Fitting a minibinder to a bacterial peptidyl-prolyl isomerase

How can a small helical protein hold on to a surface made largely of polar loops? This site on a peptidyl-prolyl cis-trans isomerase from the Terrabacteria group mixes a few nonpolar side chains with arginines, serines and exposed backbone. Any polar group that a binder covers loses its water and needs a new partner.

The target sequence is: MGLALAAASFSLAACGASSSASGEGSASTSSSSSDTSSDSSTISDATDTSDQPTGPYASGVHHATIEVTDYGTISVALNANVAPITVSNFADLVEQGFYNGLTFHRVVKDFMIQGGDPNGDGTGGSDTTIKGEFSANGVKNDIAHVRGTISMARSSDYNSASSQFFIVQKTAASLNGRYAAFGNVTDGMDVVDAIVDATADKGDSNGILPKEDQPVIASITMVD

The starting binder, 63 residues long, is: MTEEEILDELEKNQPEFMKVIDEYFDDPEEKKTEKKAFYFALKDIGDKNYLKDFLKYLKENKK

Predicted complex (target, then binder):
């Protein structure tokens, strides 16, 4: 179910997510038992000042599918080698079911489709904002905003993205270096185009669609 | 919004952007899509540094 209550996202995910990995405990307990225990759930505590994520989406290229009710499937590759904070946040929200039942609330023909807002009007988002992984904010990110790029929406604060994302329909170089692009569509731009064709003329002057016309994200699934 | 309405707003309120577009882009279709992207991004973030940052990106990547 899933509403944005993402309480799971706040299982103090920062607590859980920011700490995993290293796994090397010292020894000292008893036991020699026979065999290894593999214990990869070690959690760093709240004094961690690193802005690097440590979970399973902290590096590498990962894949997700976005099922849009009545329109079809959009498949994306997410590049955590370039945007590790952004990909980790997106994938964690996906695994919590945060996006399921949300919508593409904003559509602008020959530009992009935008979704992931639990309020469905551009004002909402998940509870945690992330650092903006783009060059205007001092972070190298060379992913260009071309047709098929997936990127994070934000307000004027460079560190204000949380859950809203957009998929570029037509190349928009003026966004480069100012938005955290984090991947690209590998299949399903025909679905994006169909959404635009069916809905873009119904939006207000900012492209926000009436609620009843907003395509529904039935689910997003990590399929790595 | 129509492309004419976007162009009219940009000519009225963003003449320096229009000069930057003419300086760095030649293809009319690219100019149209960049004008639309710039118009909506500026409305979304209201950031007066947006043109400066775009020009910096163009200098680093178009040259």
């Amino acid at each position: 179910m899933g509403l944005a209550l993402a309480a799971a996202s706040f299982s103090l995910a920062a607590c859980g997510a920011s700490s995993s990995a290293s796994g090397e405990g010292s020894a000292s307990t008893s036991s020699s038992s026979s065999d290894t225990s593999s214990d990869s759930s070690t959690i760093s505590d709240a004094t961690d000042t690193s802005d690097q994520p440590t979970g399973p989406y902290a590096s590498g290229v990962h894949h997700a599918t976005i099922e849009v009710t009545d329109y079809g499937t959009i498949s994306v590759a997410l590049n955590a080698n370039v945007a590790p904070i952004t990909v980790s946040n997106f994938a964690d929200l996906v695994e919590q079911g945060f996006y399921n039942g949300l919508t593409f609330h904003r559509v602008v023909k020959d530009f992009m489709i935008q979704g992931g807002d639990p309020n469905g009007d551009g004002t909402g988002g998940s509870d945690t904002t992330i650092k903006g992984e783009f060059s205007a904010n001092g972070v190298k990110n060379d992913i260009a905003h071309v047709r098929g790029t997936i990127s994070m929406a934000r307000s004027s604060d460079y560190n204000s993205a949380s859950s809203q994302f957009f998929i570029v329909q037509k190349t928009a170089a003026s966004l480069n270096g100012r938005y955290a692009a984090f991947g690209n569509v590998t299949d399903g731009m025909d679905v994006v185009d169909a959404i635009v064709d069916a809905t873009a003329d119904k939006g207000d002057s900012n492209g926000i669609l009436p609620k009843e016309d907003q395509p529904v994200i039935a689910s997003i699934t990590m399929v790595d | 919004m129509t492309e004419e309405e976007i162009l009219d707003e940009l000519e009225k309120n963003q003449p320096e952007f229009m000069k930057v577009i003419d300086e760095y882009f030649d293809d009319p279709e690219e100019k149209k899509t960049e004008k639309k992207a710039f118009y909506f991004a500026l409305k979304d973030i209201g950031d007066k540094n947006y043109l400066k940052d775009f020009l910096k990106y163009l200098k680093e990547n178009k040259k």

All structures and effects here come from computer prediction, and none has been confirmed by experiment. The binder meets the target mainly through its third and fourth helices. Each trial mutates the best design so far and is compared with it. Mutated residues are always the binder's, and the residues they touch are the target's.

What does Lys36Arg/Lys43Glu/Asp53Glu do to the starting design? In the third helix, Lys36 rests on Val108 and Phe111 and hydrogen-bonds to the Lys109 backbone, while Lys43 bonds to Asn206. Asp53, in the fourth, forms a salt bridge with Arg178. The predicted effect is negative. The variant cannot be placed reliably, so no single mutation can be blamed.

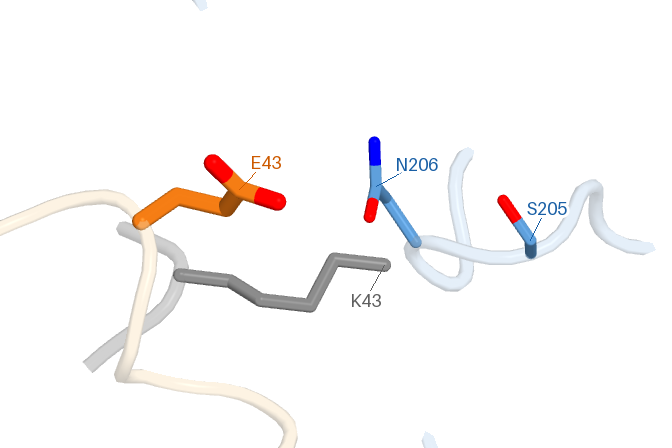
Lys43Glu, laid onto the earlier pose near Ser205 and Asn206, with the old side chain gray, the new one orange and target residues blue. The close-ups each come from a single predicted structure, whose polar contacts are dashed; the discussion ignores those that don't recur across predictions.

What if Asp53Ser alone removes the charge that pairs with Arg178? It is predicted to be neutral and is not kept. Serine still touches the arginine and hydrogen-bonds to it, which apparently serves about as well.

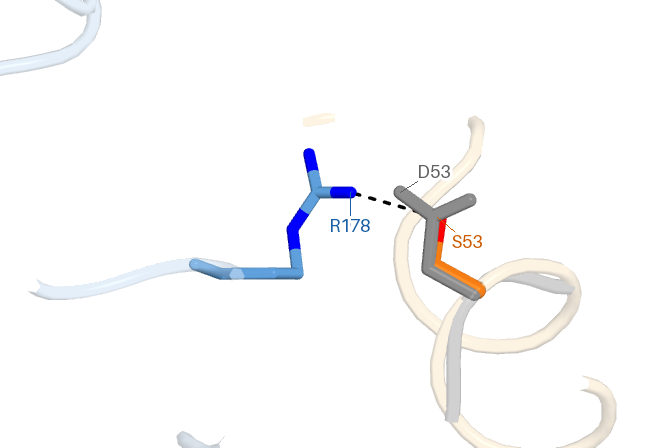
Asp53Ser beside target Arg178, with the old binder laid onto the new pose.

How does Ala41Asn fare, where a third-helix alanine only grazes Leu175 and Tyr179? It is predicted to be harmful. Asparagine hydrogen-bonds to Tyr179, but the binder's Lys36 and Ala37 lose packing on the target. The larger side chain may unseat the helix.

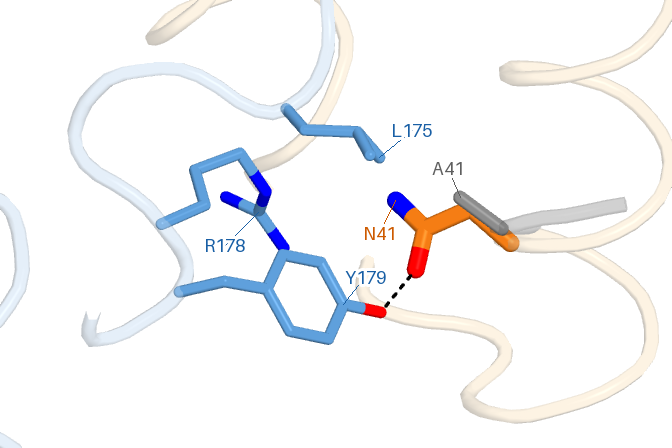
Ala41Asn near target Leu175, Arg178 and Tyr179.

And Ile45Thr, at the end of that helix, where isoleucine lies against Arg154, Ser156 and Tyr179? This is a better predicted binder and becomes the best design so far. Threonine only brushes those residues and Ser155, while the binder's Glu34 gains a hydrogen bond to the target's Ser174. A smaller, more polar side chain probably suits these polar neighbors.

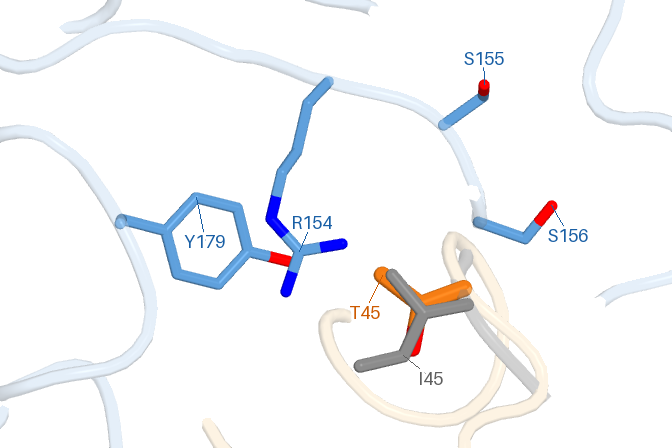
Ile45Thr among target Arg154, Ser155, Ser156 and Tyr179, with the old binder laid onto the new pose.

What happens with Phe40Ile/Thr45Ile? Phe40, in the third helix, covers Val108, Phe111 and Asn206, and Thr45 makes the light contacts just described. The variant scores far below the best design so far and has no dependable pose. It undoes the previous gain, and isoleucine may also cover the nonpolar patch less well than a ring.

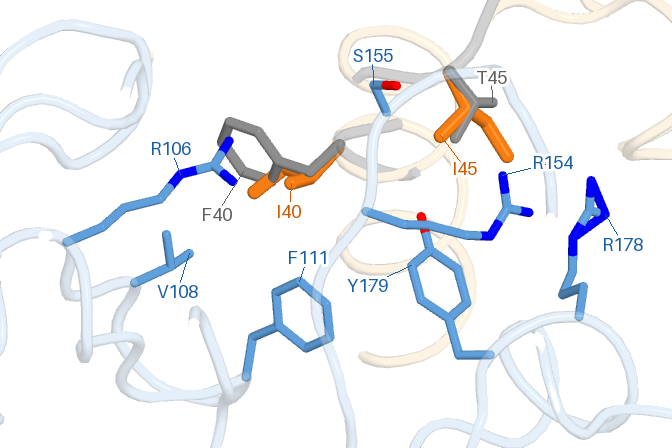
Phe40Ile/Thr45Ile with target Arg106, Val108, Phe111, Arg154, Ser155, Arg178 and Tyr179.

What of Thr33Phe, early in the third helix, where threonine bonds to the Asp110 backbone and touches Lys170 and Ala172? It is predicted to be beneficial and is carried forward. The ring lies on Asp110, Lys170 and Thr171, and the binder's Lys36 and Ala37 regain packing lost with Ile45Thr. Better seating of the helix may outweigh the lost hydrogen bonds.

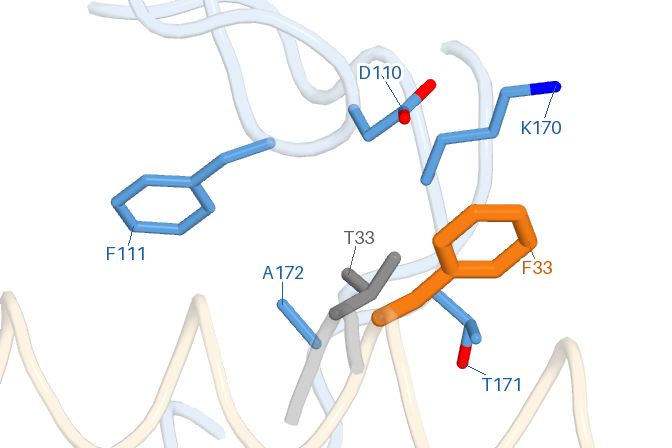
Thr33Phe near target Asp110, Phe111, Lys170, Thr171 and Ala172.

Does Phe40Tyr matter, adding a hydroxyl to the ring over Val108, Phe111 and Asn206? It is predicted to be harmless, but no improvement, and is set aside. Tyrosine keeps the packing and bonds to the Ser205 backbone, perhaps only repaying the water its hydroxyl gives up.

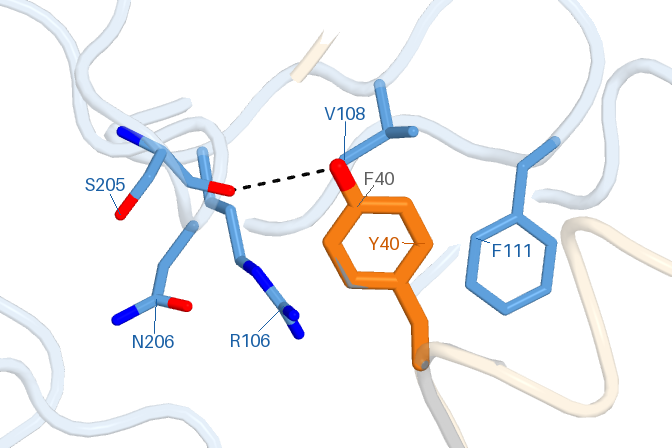
Phe40Tyr with target Arg106, Val108, Phe111, Ser205 and Asn206.

What about Phe40Tyr/Asn49Glu/Phe54Tyr? Phe40 covers the same patch, Asn49 sits in a loop without a steady partner, and Phe54, in the fourth helix, rests on Ala173 and Ser174. The predicted effect is strongly negative. Tyr40 loses Asn206, Tyr54 loses Ala173, and Glu49 finds no partner. Since Phe40Tyr alone is neutral, the other mutations or the combination probably bear the cost.

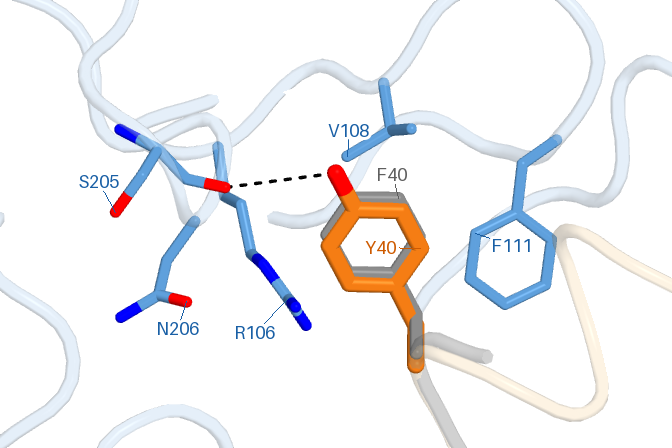
Phe40Tyr, within the triple mutant, with target Arg106, Val108, Phe111, Ser205 and Asn206.

How does Phe33Leu/Asp47Glu compare, given that Phe33 lies on Asp110, Lys170 and Thr171 and the loop residue Asp47 pairs with Arg178? It is a much poorer predicted binder. Leucine loses Thr171, yet glutamate bridges both Arg154 and Arg178 and touches Tyr158. These contacts do not explain so large a drop.

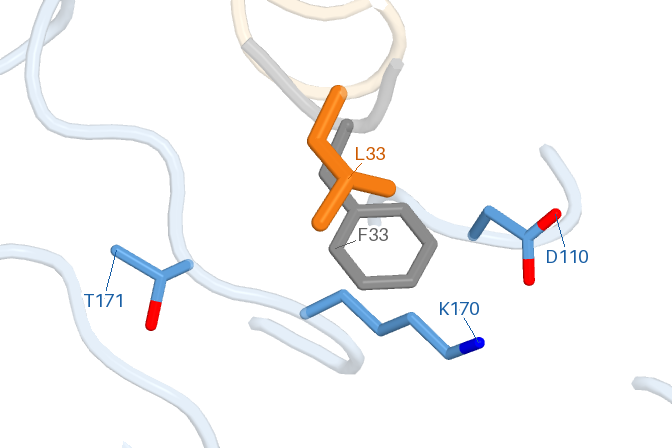
Phe33Leu near target Asp110, Lys170 and Thr171.

What follows from Phe38Arg/Phe54Ser? Both rings press on Ser174, and Phe54 also on Ala173. The pair is predicted to be highly deleterious, leaving no credible pose. Losing both rings probably strips the cover from this short target helix and may loosen the binder's own fold.

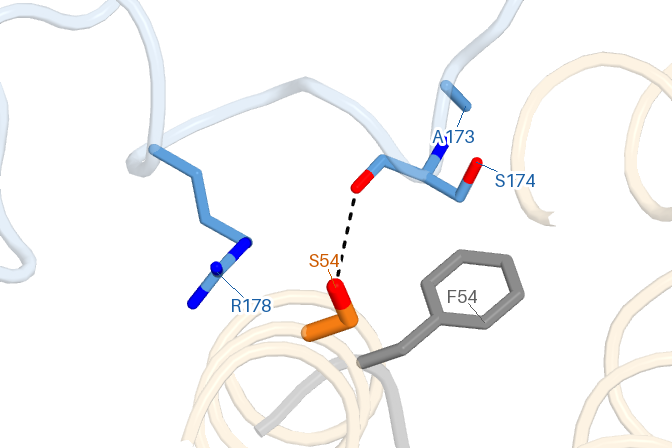
Phe54Ser near target Ala173, Ser174 and Arg178.

And Tyr39Ser/Phe40Tyr, where Tyr39 has no lasting target contact and Phe40 covers Val108, Phe111 and Asn206? The predicted effect is positive, and both mutations are kept. Tyr40 packs as before and Ser39 has no steady partner, but the binder's Met1 and Glu34 gain hydrogen bonds to target backbone. Phe40Tyr alone is neutral, so Ser39 seems to act indirectly, alone or with the tyrosine.

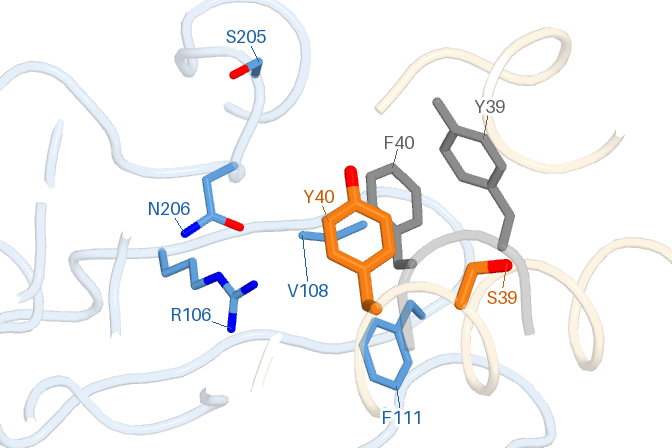
Tyr39Ser/Phe40Tyr with target Arg106, Val108, Phe111, Ser205 and Asn206.

What does Phe33Thr/Lys48Glu/Tyr50Met bring? Phe33 touches Asp110, Lys170 and Thr171, the loop residue Lys48 has no steady partner, and Tyr50 leans on Arg178. It scores below the best design so far. Met50 still meets Arg178 and Glu48 stays free, but Thr33 keeps only Lys170, and the binder's Glu34 loses bonds to Thr171 and Ala172. Those losses may contribute, though no mutation is isolated.

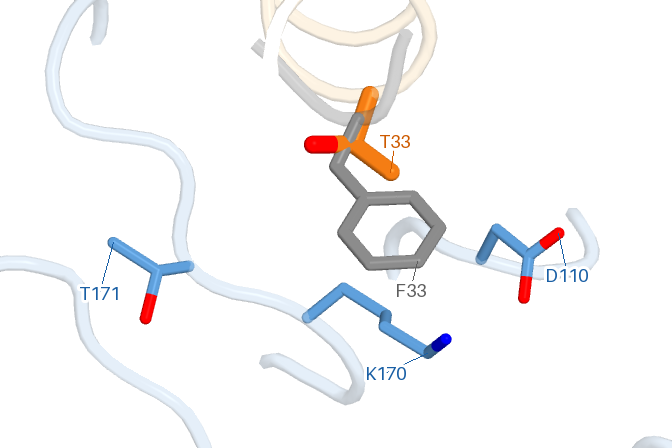
Phe33Thr near target Asp110, Lys170 and Thr171.

How about Asp44Val/Thr45Gly/Asn49Tyr? Asp44 pairs with Arg106 and touches Ser9, Ser11 and Leu12 near the target's N-terminus. Thr45 rests on Arg154 and Tyr179, and the Asn49 backbone bonds to Arg178. The set is predicted to be very harmful, and its placement is uncertain. Valine cannot form the salt bridge and glycine has no side chain to pack, so either could matter, as could the tyrosine.

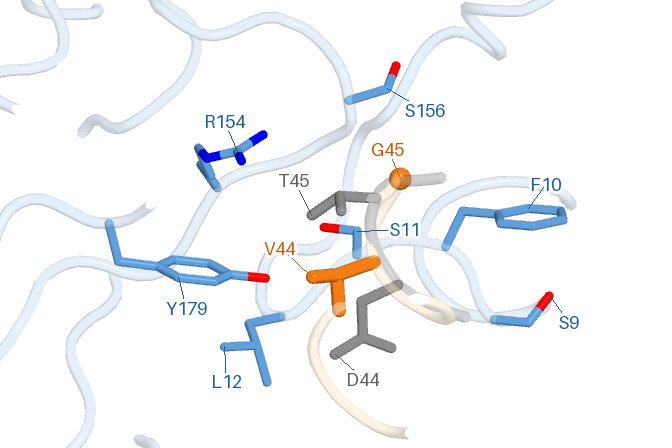
Asp44Val/Thr45Gly, laid onto the earlier pose, with target Ser9, Phe10, Ser11, Leu12, Arg154, Ser156 and Tyr179.

What is the effect of Leu7Lys/Phe33Thr/Asp53Ser? Leu7, in the first helix, has no steady target contact, and Phe33 lies on Asp110, Lys170 and Thr171. Asp53 now bonds to Ser135 and touches Asn176 and Gly177. The combination is predicted to be helpful and is adopted. Ser53 keeps Ser135 and Asn176, Thr33 keeps only Lys170, and Lys7 stays off the target. The contacts do not explain the gain. Glu34 of the binder even loses the same bonds as with Phe33Thr/Lys48Glu/Tyr50Met, so those losses need not be decisive.

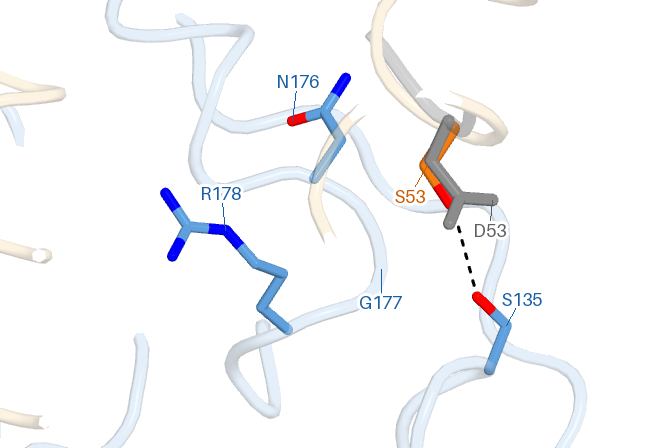
Asp53Ser with target Ser135, Asn176, Gly177 and Arg178.

What does Asn49Asp do, where asparagine lightly brushes Ala136, Tyr158 and Arg178? Its predicted effect is sharply negative. Aspartate finds no steady partner, and the binder shifts, parting its Thr45 from Tyr179 and its Ser53 from Ser135. A negative charge may disturb this loop, which would also fit the earlier variant containing Glu49.

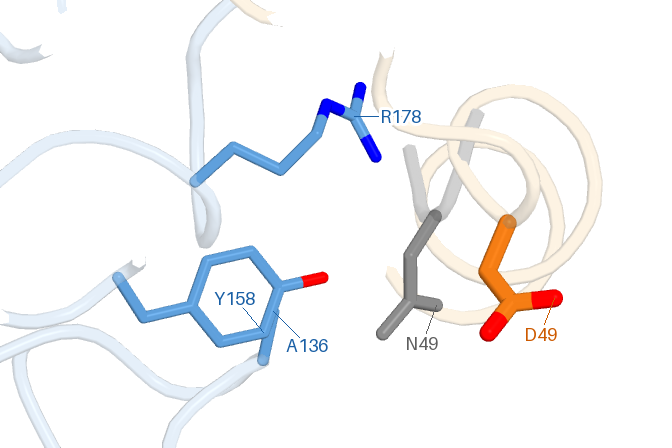
Asn49Asp near target Ala136, Tyr158 and Arg178.

And Thr45Asn/Ser53Asp, with Thr45 resting on Arg154, Ser155 and Tyr179, and Ser53 meeting Ser135 and Asn176? This is a far poorer predicted binder. Asn45 bonds to the backbone of Arg154 and Ser156 but leaves Tyr179. Asp53 turns to Arg178, and the binder's Asp47 trades its Arg154 salt bridge for one with Arg178. The new polar pairs apparently fail to replace the old fit.

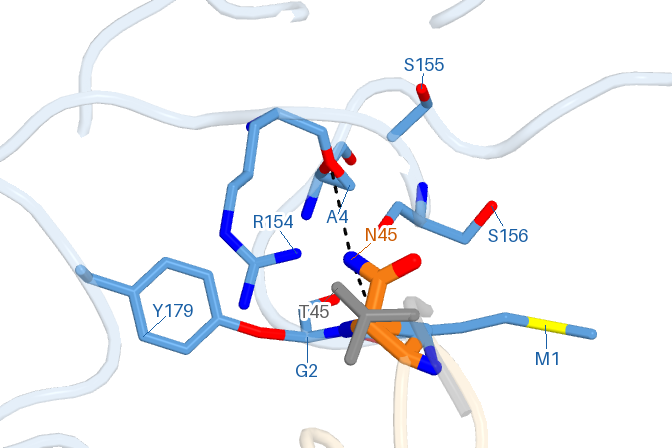
Thr45Asn with target Arg154, Ser155, Ser156 and Tyr179, along with the target's Met1, Gly2 and Ala4.

What if Tyr40Phe/Thr45Ile/Ser53Asp restores three starting residues? Tyr40 covers Val108, Phe111 and Asn206, while Thr45 and Ser53 sit as just described. The variant scores well below the best design so far, without a trustworthy pose. The cost cannot be divided, though it agrees with the earlier preference for threonine at 45.

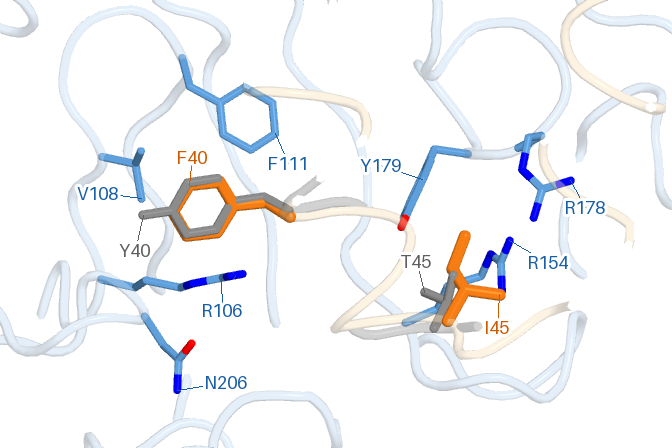
Tyr40Phe/Thr45Ile with target Arg106, Val108, Phe111, Arg154, Arg178, Tyr179 and Asn206.

How does Ser53Thr fare, adding a methyl group to the serine that meets Ser135 and Asn176? It is predicted to be strongly deleterious. Threonine bonds to Arg178 instead, and the binder moves, its Ala37 leaving Ala172 and its Phe38 leaving Ser174. The branched side chain may fit poorly in this helix position.

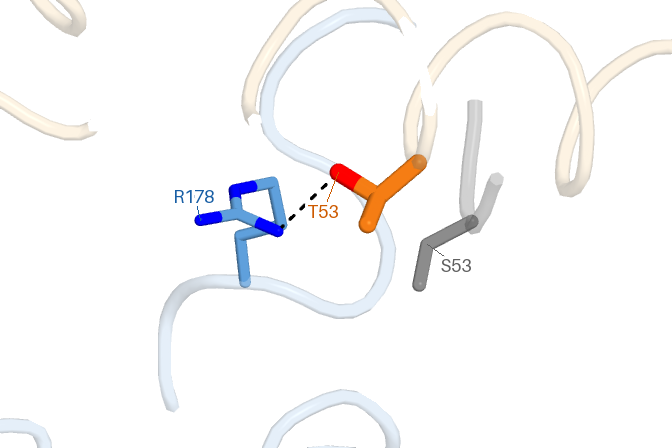
Ser53Thr beside target Arg178, with the old binder laid onto the new pose.

The best design overall carries Leu7Lys/Tyr39Ser/Phe40Tyr/Ile45Thr/Asp53Ser, with position 33 back to threonine. It is a far better predicted binder than the start, and its interface is modelled with confidence.

Its sequence is: MTEEEIKDELEKNQPEFMKVIDEYFDDPEEKKTEKKAFSYALKDTGDKNYLKSFLKYLKENKK

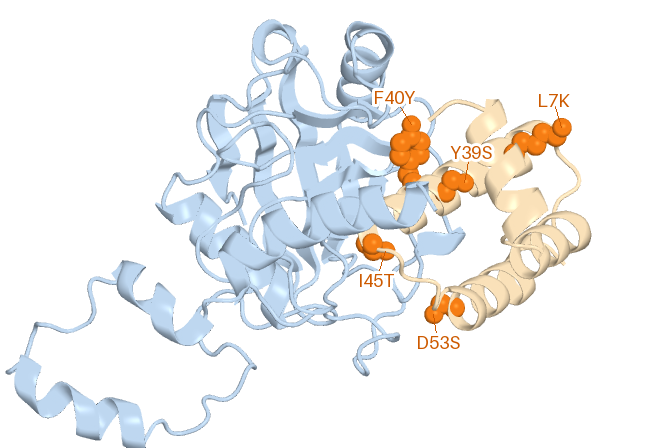
The final complex, with the target pale blue, the binder pale orange and the side chains that differ from the start as orange spheres.

What, then, does this target want? The predictions favor an aromatic ring at binder position 40 over the target's Val108 and Phe111, flanked by Lys36 and Ala37, and small side chains facing its Tyr179: alanine at 41 and threonine at 45. The best design also keeps Phe38, Phe54 and Glu34 against the target helix around Ser174, and aspartates at 44 and 47 paired with the target's Arg106 and Arg154, although none of these is tested alone. At 53, serine suits the target's Ser135 and Asn176, while 33 can hold threonine or phenylalanine depending on the other mutations.

The predictions argue against asparagine at 41, isoleucine at 45, a negative charge at 49, threonine at 53, and losing the rings at 38 and 54 together. They also give little reward for an extra hydrogen bond or salt bridge when it comes at the expense of packing.